Side-chain replacements in a minibinder against galactoside O-acetyltransferase

Target sequence, from galactoside O-acetyltransferase: MKIGNNVIINSNCLMMARGGITIEDDAMLAANVQLLSNNHDEYDRQVLLCNKITIKKGVWIGAGATILPGVTVGEYAIVGAGAIVTKDVPDYAVVVGSPARVVKTLDKDKF

Starting minibinder, 92 residues: GITVEITIDKEDNLLANLYREPDDDSGISDGTIGRMFAAFLKVAVELADEALASGKSKSYDTSAIMNGVTYPARLEIDVDTDAGVVTFRFHP

The two are predicted to dock like this:
């Protein structure tokens, strides 16, 4: 697990890091965030499947959100509170819901 | 007071919690807590493999650094070798 500079992490975060977790500079995780880099095989429940999570620069993850294995959350993206992120989030995207979907793209020229 | 508790097992599962008592008089603001928490988590991640390998529990004064800011704390390291779990408790 790697944590960059100027990162903010709030209370009660769960990080299953066996698949690898990288949190890049300036990222902010609100309370009760779950980063799950491993899962179990659906047919052999004793088998662990691992895929790296990457939280890129300046990402803001809302309270109670869950990031599933293998997901990259793009630079300056926002993950809404309580979202379940099953797929990569584009740079500057705002995603909400379960499964999370893009609802807005931020203006990158304002960063 | 404030306690940051970080538990890491040999499978790299990590649970990180912050406990602020209702009568906390530490003077640590809400604006500081998230950076302090991230700083202590970074230290715990760096120490976990050695602590689990040694099997030795210990306590000492230390500091963590995040974005050029130093966060002093008393660190307690509690290794449960039978469970394969280490717990880091930071008392700033």
């Amino acid at each position: 697990m790697k944590i960059g500079n100027n990162v903010i992490i709030n209370s009660n975060c769960l990080m299953m890091a066996r698949g690898g977790i990288t949190i890049e500079d300036d990222a902010m995780l609100a309370a009760n965030v779950q980063l799950l880099s491993n899962n179990h095989d659906e047919y052999d429940r004793q088998v662990l499947l691992c895929n790296k999570i990457t939280i890129k620069k300046g990402v803001w993850i809302g309270a109670g959100a869950t990031i599933l294995p293998g997901v990259t959350v793009g630079e300056y993206a926002i993950v809404g509170a309580g979202a379940i992120v099953t797929k990569d989030v584009p740079d500057y995207a705002v995603v909400v819901g379960s499964p999370a979907r893009v609802v807005k793209t931020l203006d990158k020229d304002k960063f | 007071g404030i306690t940051v508790e970080i538990t890491i097992d040999k499978e790299d599962n990590l649970l990180a919690n912050l406990y602020r008592e209702p009568d906390d008089d530490s003077g640590i603001s809400d604006g500081t807590i998230g950076r302090m928490f991230a700083a202590f988590l970074k230290v715990a991640v760096e120490l976990a493999d050695e602590a689990l390998a040694s099997g030795k529990s210990k306590s000492y004064d230390t500091s963590a650094i995040m974005n050029g800011v130093t966060y002093p704390a008393r660190l307690e390291i509690d290794v449960d070798t039978d469970a394969g779990v280490v717990t880091f408790r930071f008392h700033p």

The site lay within target residues M1 to R18, with N12 to M16 in a strand and the rest in loops. The binder's second strand paired with that strand, its first helix lay against target residues between M1 and S11, and its M66 and N67 met the target loop around N5 and N6.

Nothing was measured in a laboratory: structures and outcomes alike were computed. Each candidate was made from, and compared with, the best design so far, called the baseline. Residues belong to the binder unless marked as the target's.

1. The L41E variant's affinity was estimated to be lower than the baseline's. In the first helix, L41 had rested against target I3 and M15. The variant could not be placed reliably, but burying a charge among those nonpolar groups was probably costly.

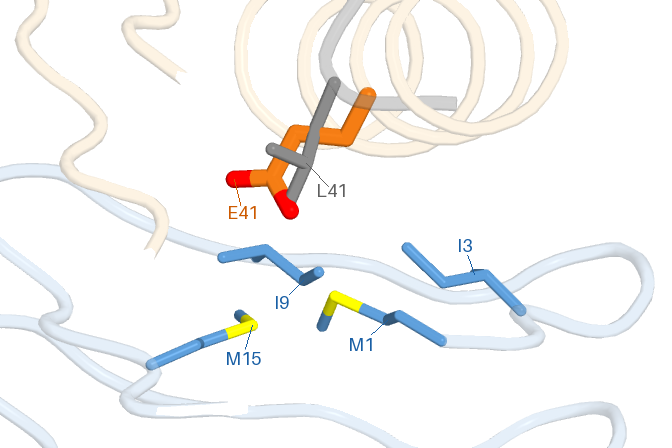
L41E beside target M1, I3, I9 and M15, with the old side chain gray, the new one orange and target residues blue. Throughout, dashed lines are the polar contacts of just the one model drawn; a bond that most other predictions lack is treated as absent in the text.

2. The L14I variant was compared with the baseline, and its predicted binding was better. Both residues packed against target M15 and shared a backbone hydrogen bond with it, so the contacts did not explain the gain. Isoleucine's preference for strands may have helped. L14I entered the baseline.

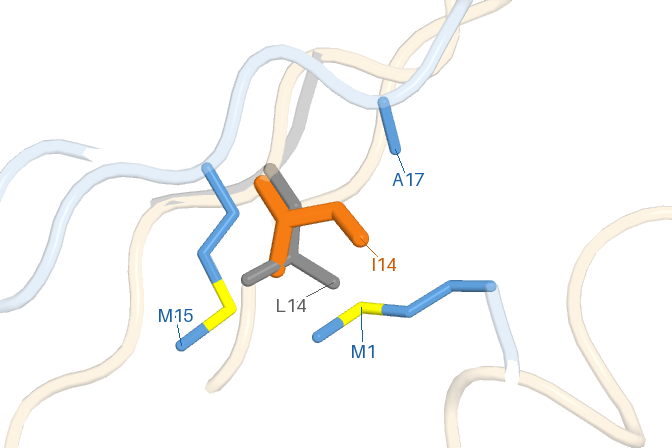
L14I beside target M1, M15 and A17.

3. For F37N, the predicted outcome was a gain of affinity. On the helix, phenylalanine had covered target I9, N10 and S11. Asparagine instead hydrogen-bonded to the backbone of target I9 and N10, suggesting that a short polar group suited this loop. L15 also gained contact with target N12, and L18 with target N10 and S11. F37N was kept.

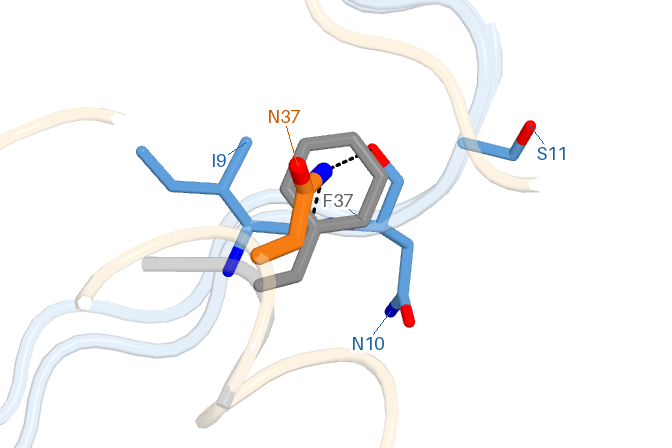
F37N beside target I9, N10 and S11.

4. The D12W variant's estimated affinity was close to the baseline's. Either strand residue touched target A17 and bonded to it backbone to backbone, so the indole apparently added little. D12 stayed.

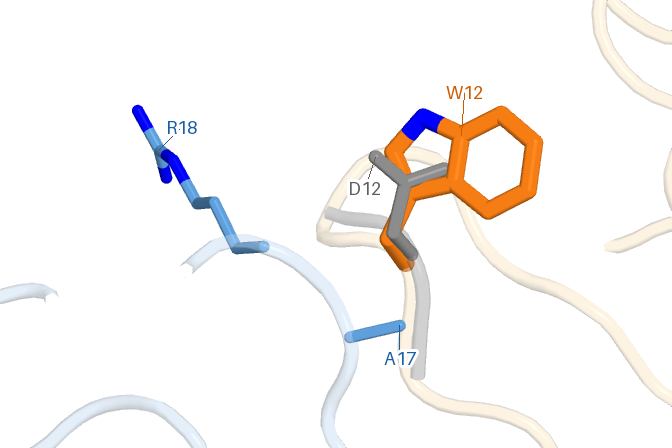
D12W beside target A17 and R18.

5. Set against the baseline, L41F was predicted to bind far worse. The ring kept leucine's contacts with target M1, I3 and M15 and added target I9, but L15 and N17 lost their hold on target N12. The extra bulk may have disturbed the neighboring strand.

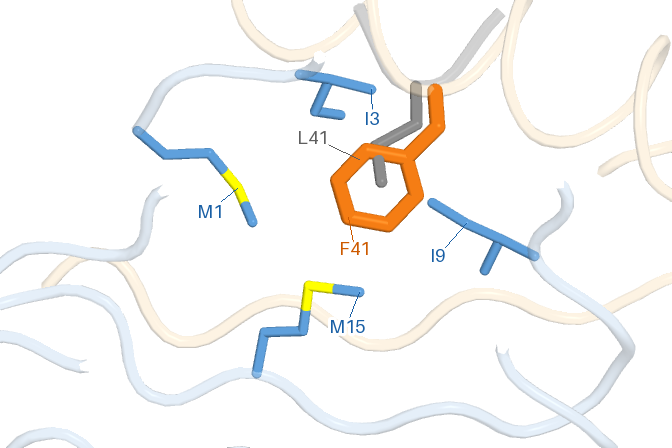
L41F beside target M1, I3, I9 and M15.

6. For A38F, the prediction was a large loss of affinity. This helix alanine had fitted against target V7 and I9. No dependable arrangement emerged for the variant, plausibly because there was no room for a ring.

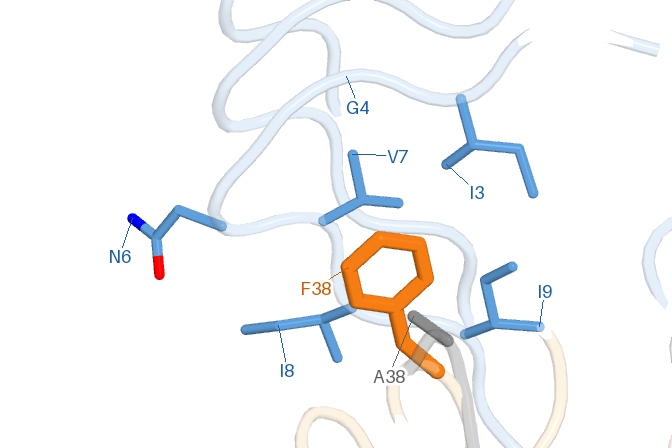
A38F beside target I3, G4, N6, V7, I8 and I9.

7. The affinity of A16V+M66S was estimated to be near the baseline's. V16 preserved the backbone bonds to target N12 and C13, while S66, in the third strand, only grazed target N6 where methionine had covered target N5 and N6. I14 gained target M1, but packing on target N10 and N12 diminished. Neither replacement was kept.

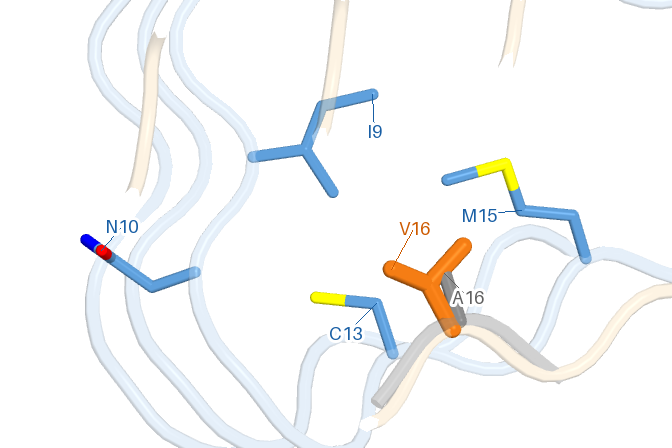
A16V beside target I9, N10, C13 and M15.

8. Compared with the baseline, A38T was predicted to bind worse. Threonine hydrogen-bonded to the backbone of target V7 and I9, but gave up alanine's packing on the latter. L15 and L18 also lost packing along target N10 to N12. Even modest extra bulk seemed to outweigh new hydrogen bonds here.

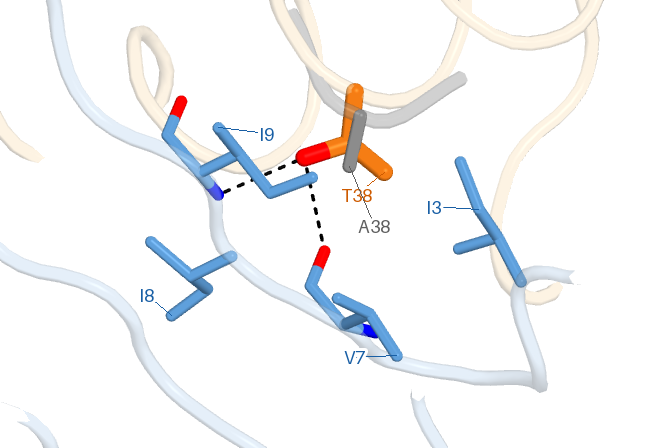
A38T beside target I3, V7, I8 and I9.

9. For E11Y+M66D, the computed outcome was a gain of affinity. Loop position 11 only brushed target R18, before and after. D66 stayed against target N5 and exchanged packing on target N6 for a hydrogen bond to its backbone, while K42 gained one to the backbone of target G4. These bonds may have helped, though neither replacement was tested alone. Both were carried forward.

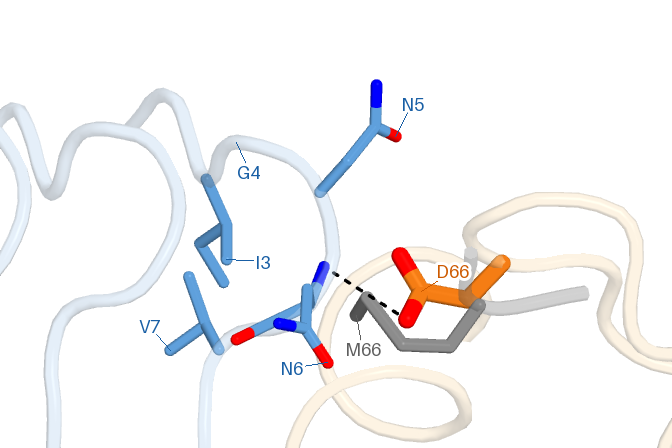
M66D beside target I3, G4, N5, N6 and V7.

10. The estimated affinity of L15R+K42Y fell below the baseline's. On the strand, R15 replaced packing on target N12 with a hydrogen bond and reached target L14. On the helix, Y42 scarcely met target I3, which lysine had packed against, and lost the bond to target G4. Either replacement could have been responsible.

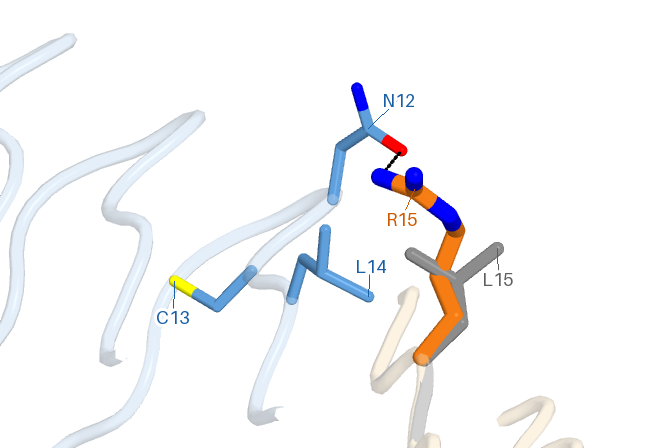
L15R beside target N12, C13 and L14.

11. A16S was weighed against the baseline, and its modelled binding was equivalent. Serine retained the backbone bonds to target N12 and C13, which need no particular side chain. Surrounding contacts shifted, with L15 moving from target N12 to target L14. A16 stayed.

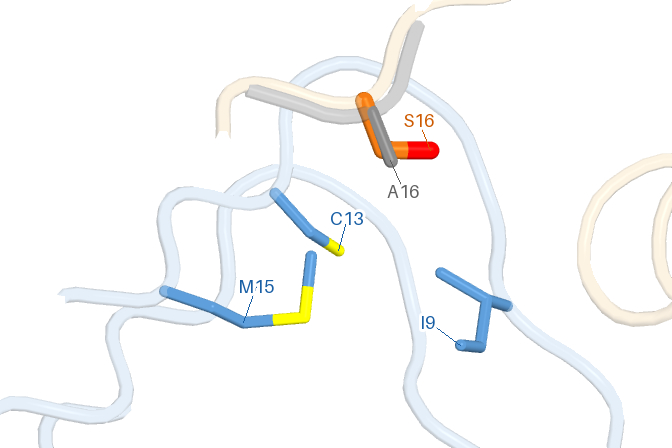
A16S beside target I9, C13 and M15.

12. For L18P+G31A, the predicted outcome was higher affinity. P18 kept leucine's packing on target N10 and S11 and its backbone bond to the latter. A31 lightly touched target I8, where glycine had no steady partner, and N17 lost a bond to target S11. The contacts offered little explanation, though proline might have stiffened the strand or alanine steadied the helix. Both joined the baseline.

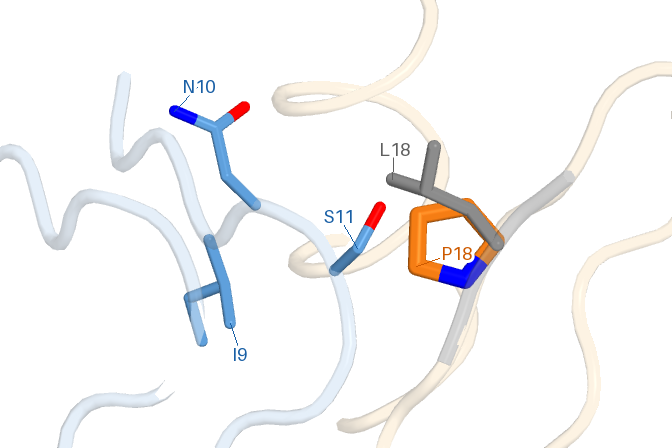
L18P beside target I9, N10 and S11.

13. The affinity of N13Y+N37L was estimated to be lower than the baseline's. Y13 made fuller contact with target M16, but L37 could only pack against target I9, where asparagine had bonded to the backbone. P18 also lost its packing on target N10 and its bond to target S11. Losing the amide at 37 was a plausible but unproven cause.

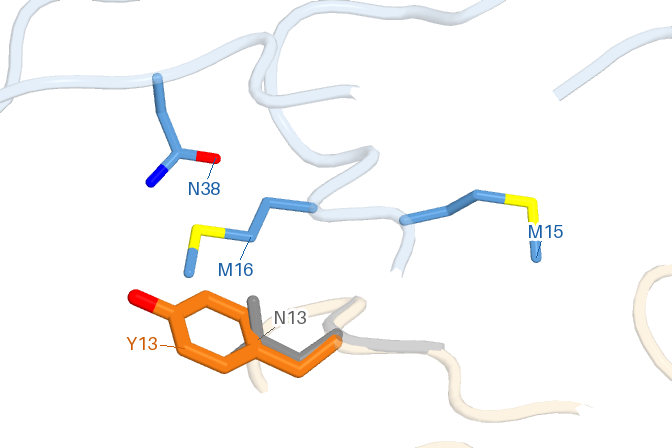
N13Y beside target M15, M16 and N38.

14. Against the baseline, the predicted binding of R35H was judged equivalent. Both helix residues leaned on target I8. Histidine traded arginine's hydrogen bond to target N6 for packing there and a bond to the backbone of target V7, apparently an even exchange. R35 stayed.

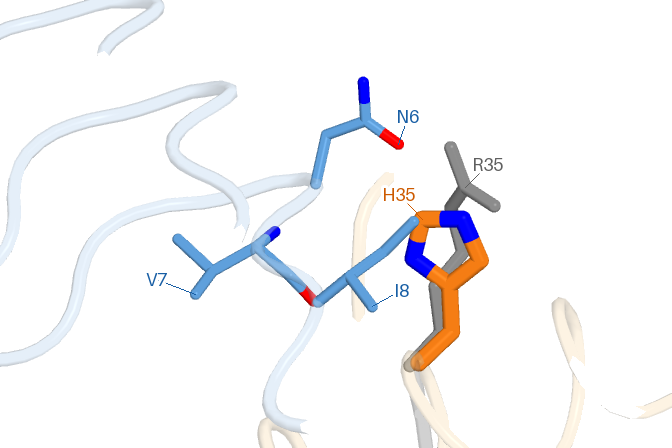
R35H beside target N6, V7 and I8.

15. For Y11D, the prediction was essentially unchanged affinity. Tyrosine, which by now packed against target R18, gave way to a salt bridge with the same residue. Charge pairing seemed to offer no advantage in this loop, and Y11 remained.

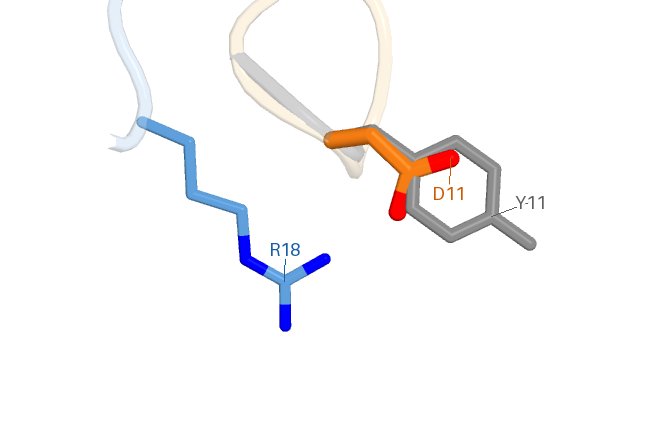
Y11D beside target R18.

16. The estimated affinity of A31V+K42I was close to the baseline's. Position 31 still only skimmed target I8, and I42 kept the packing on target I3 without lysine's bond to target G4. N67 gained a hydrogen bond to target N6 as R35 lost one, and I14 reached target M1, perhaps balancing the losses. Neither replacement was kept.

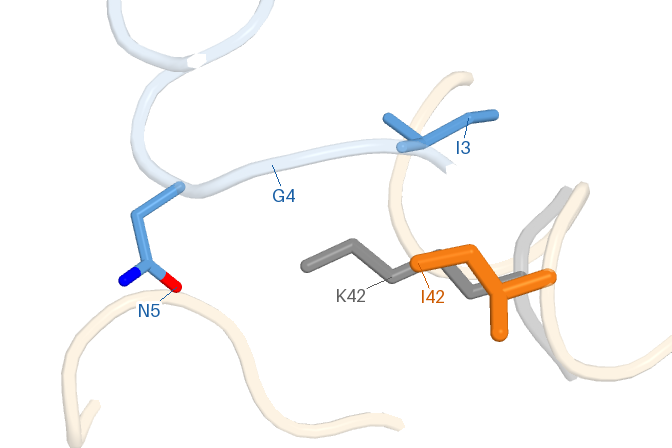
K42I beside target I3, G4 and N5.

17. Compared with the baseline, I14Y+A16D was predicted to bind far worse. These positions had paired with the backbone of target M15, N12 and C13, and the variant's placement was uncertain. A bulky ring, a charge near nonpolar groups, or both may have disrupted the pairing.

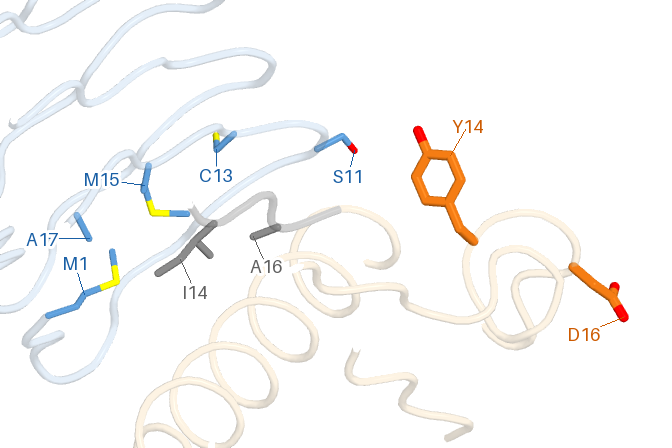
I14Y+A16D laid onto the earlier design's pose, beside target M1, S11, C13, M15 and A17.

18. For R35L+N37Q, the computed outcome was a loss of affinity. L35 lay against target N6 and I8 without arginine's hydrogen bond. Q37 bonded to the backbone of target I9 and N10, yet P18 lost its packing on target N10 and its bond to target S11. The longer amide may have displaced this loop, although L35 could also have contributed.

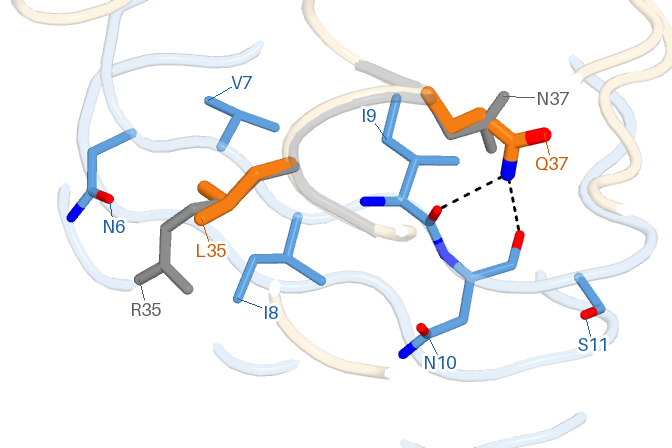
R35L+N37Q beside target N6, V7, I8, I9, N10 and S11.

19. The affinity of A16V+N17R was estimated to be about that of the baseline. V16 kept its backbone bonds and added packing on target I9, whereas R17 gave up asparagine's hydrogen bonds to target N12, and I14 and P18 lost some contacts. Gains and losses may have cancelled, and the baseline stood.

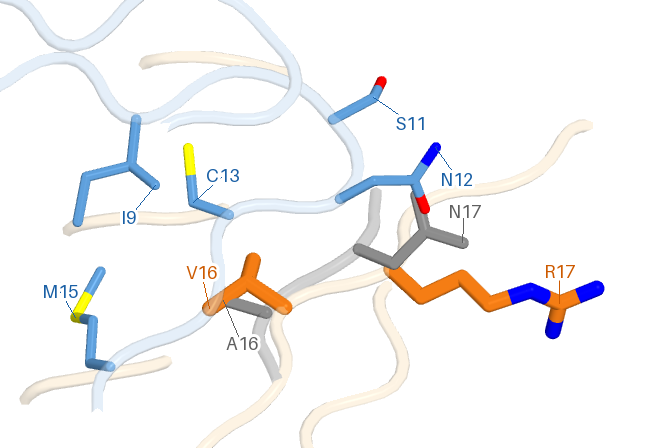
A16V+N17R beside target I9, S11, N12, C13 and M15.

The best design overall carried E11Y+L14I+L18P+G31A+F37N+M66D. It was predicted to bind far better than the start, with a confidently modelled interface.

Final sequence: GITVEITIDKYDNILANPYREPDDDSGISDATIGRMNAAFLKVAVELADEALASGKSKSYDTSAIDNGVTYPARLEIDVDTDAGVVTFRFHP

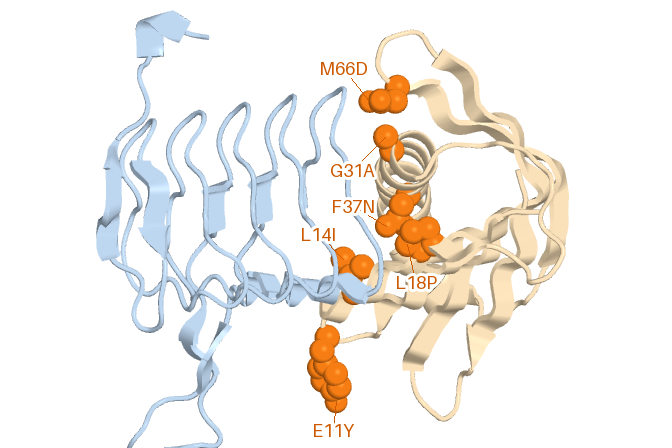
The whole final complex, with the target pale blue, the binder pale orange and side chains that differ from the start as orange spheres.

Against this target, the predictions favored a binder strand pairing through positions 12, 14 and 16 with the backbone of target A17, M15, C13 and N12. Isoleucine was preferred to leucine at 14, and 16 accepted small neutral residues. Along the helix, where G34 bonded to the backbone of target I9, they favored a short amide at 37, alanine at 38 against target V7 and I9, and leucine at 41 against target M1, I3 and M15. Aspartate at 66, proline at 18 and alanine at 31 were favored only as members of pairs, while positions 11, 12 and 35 each tolerated a quite different side chain.

The predictions argued against enlarging 38, placing an acidic or aromatic group at 41, keeping phenylalanine at 37, or combining a ring at 14 with an acid at 16. An added local contact was no assurance of better predicted binding, particularly when neighboring contacts with target N10 to N12 were lost.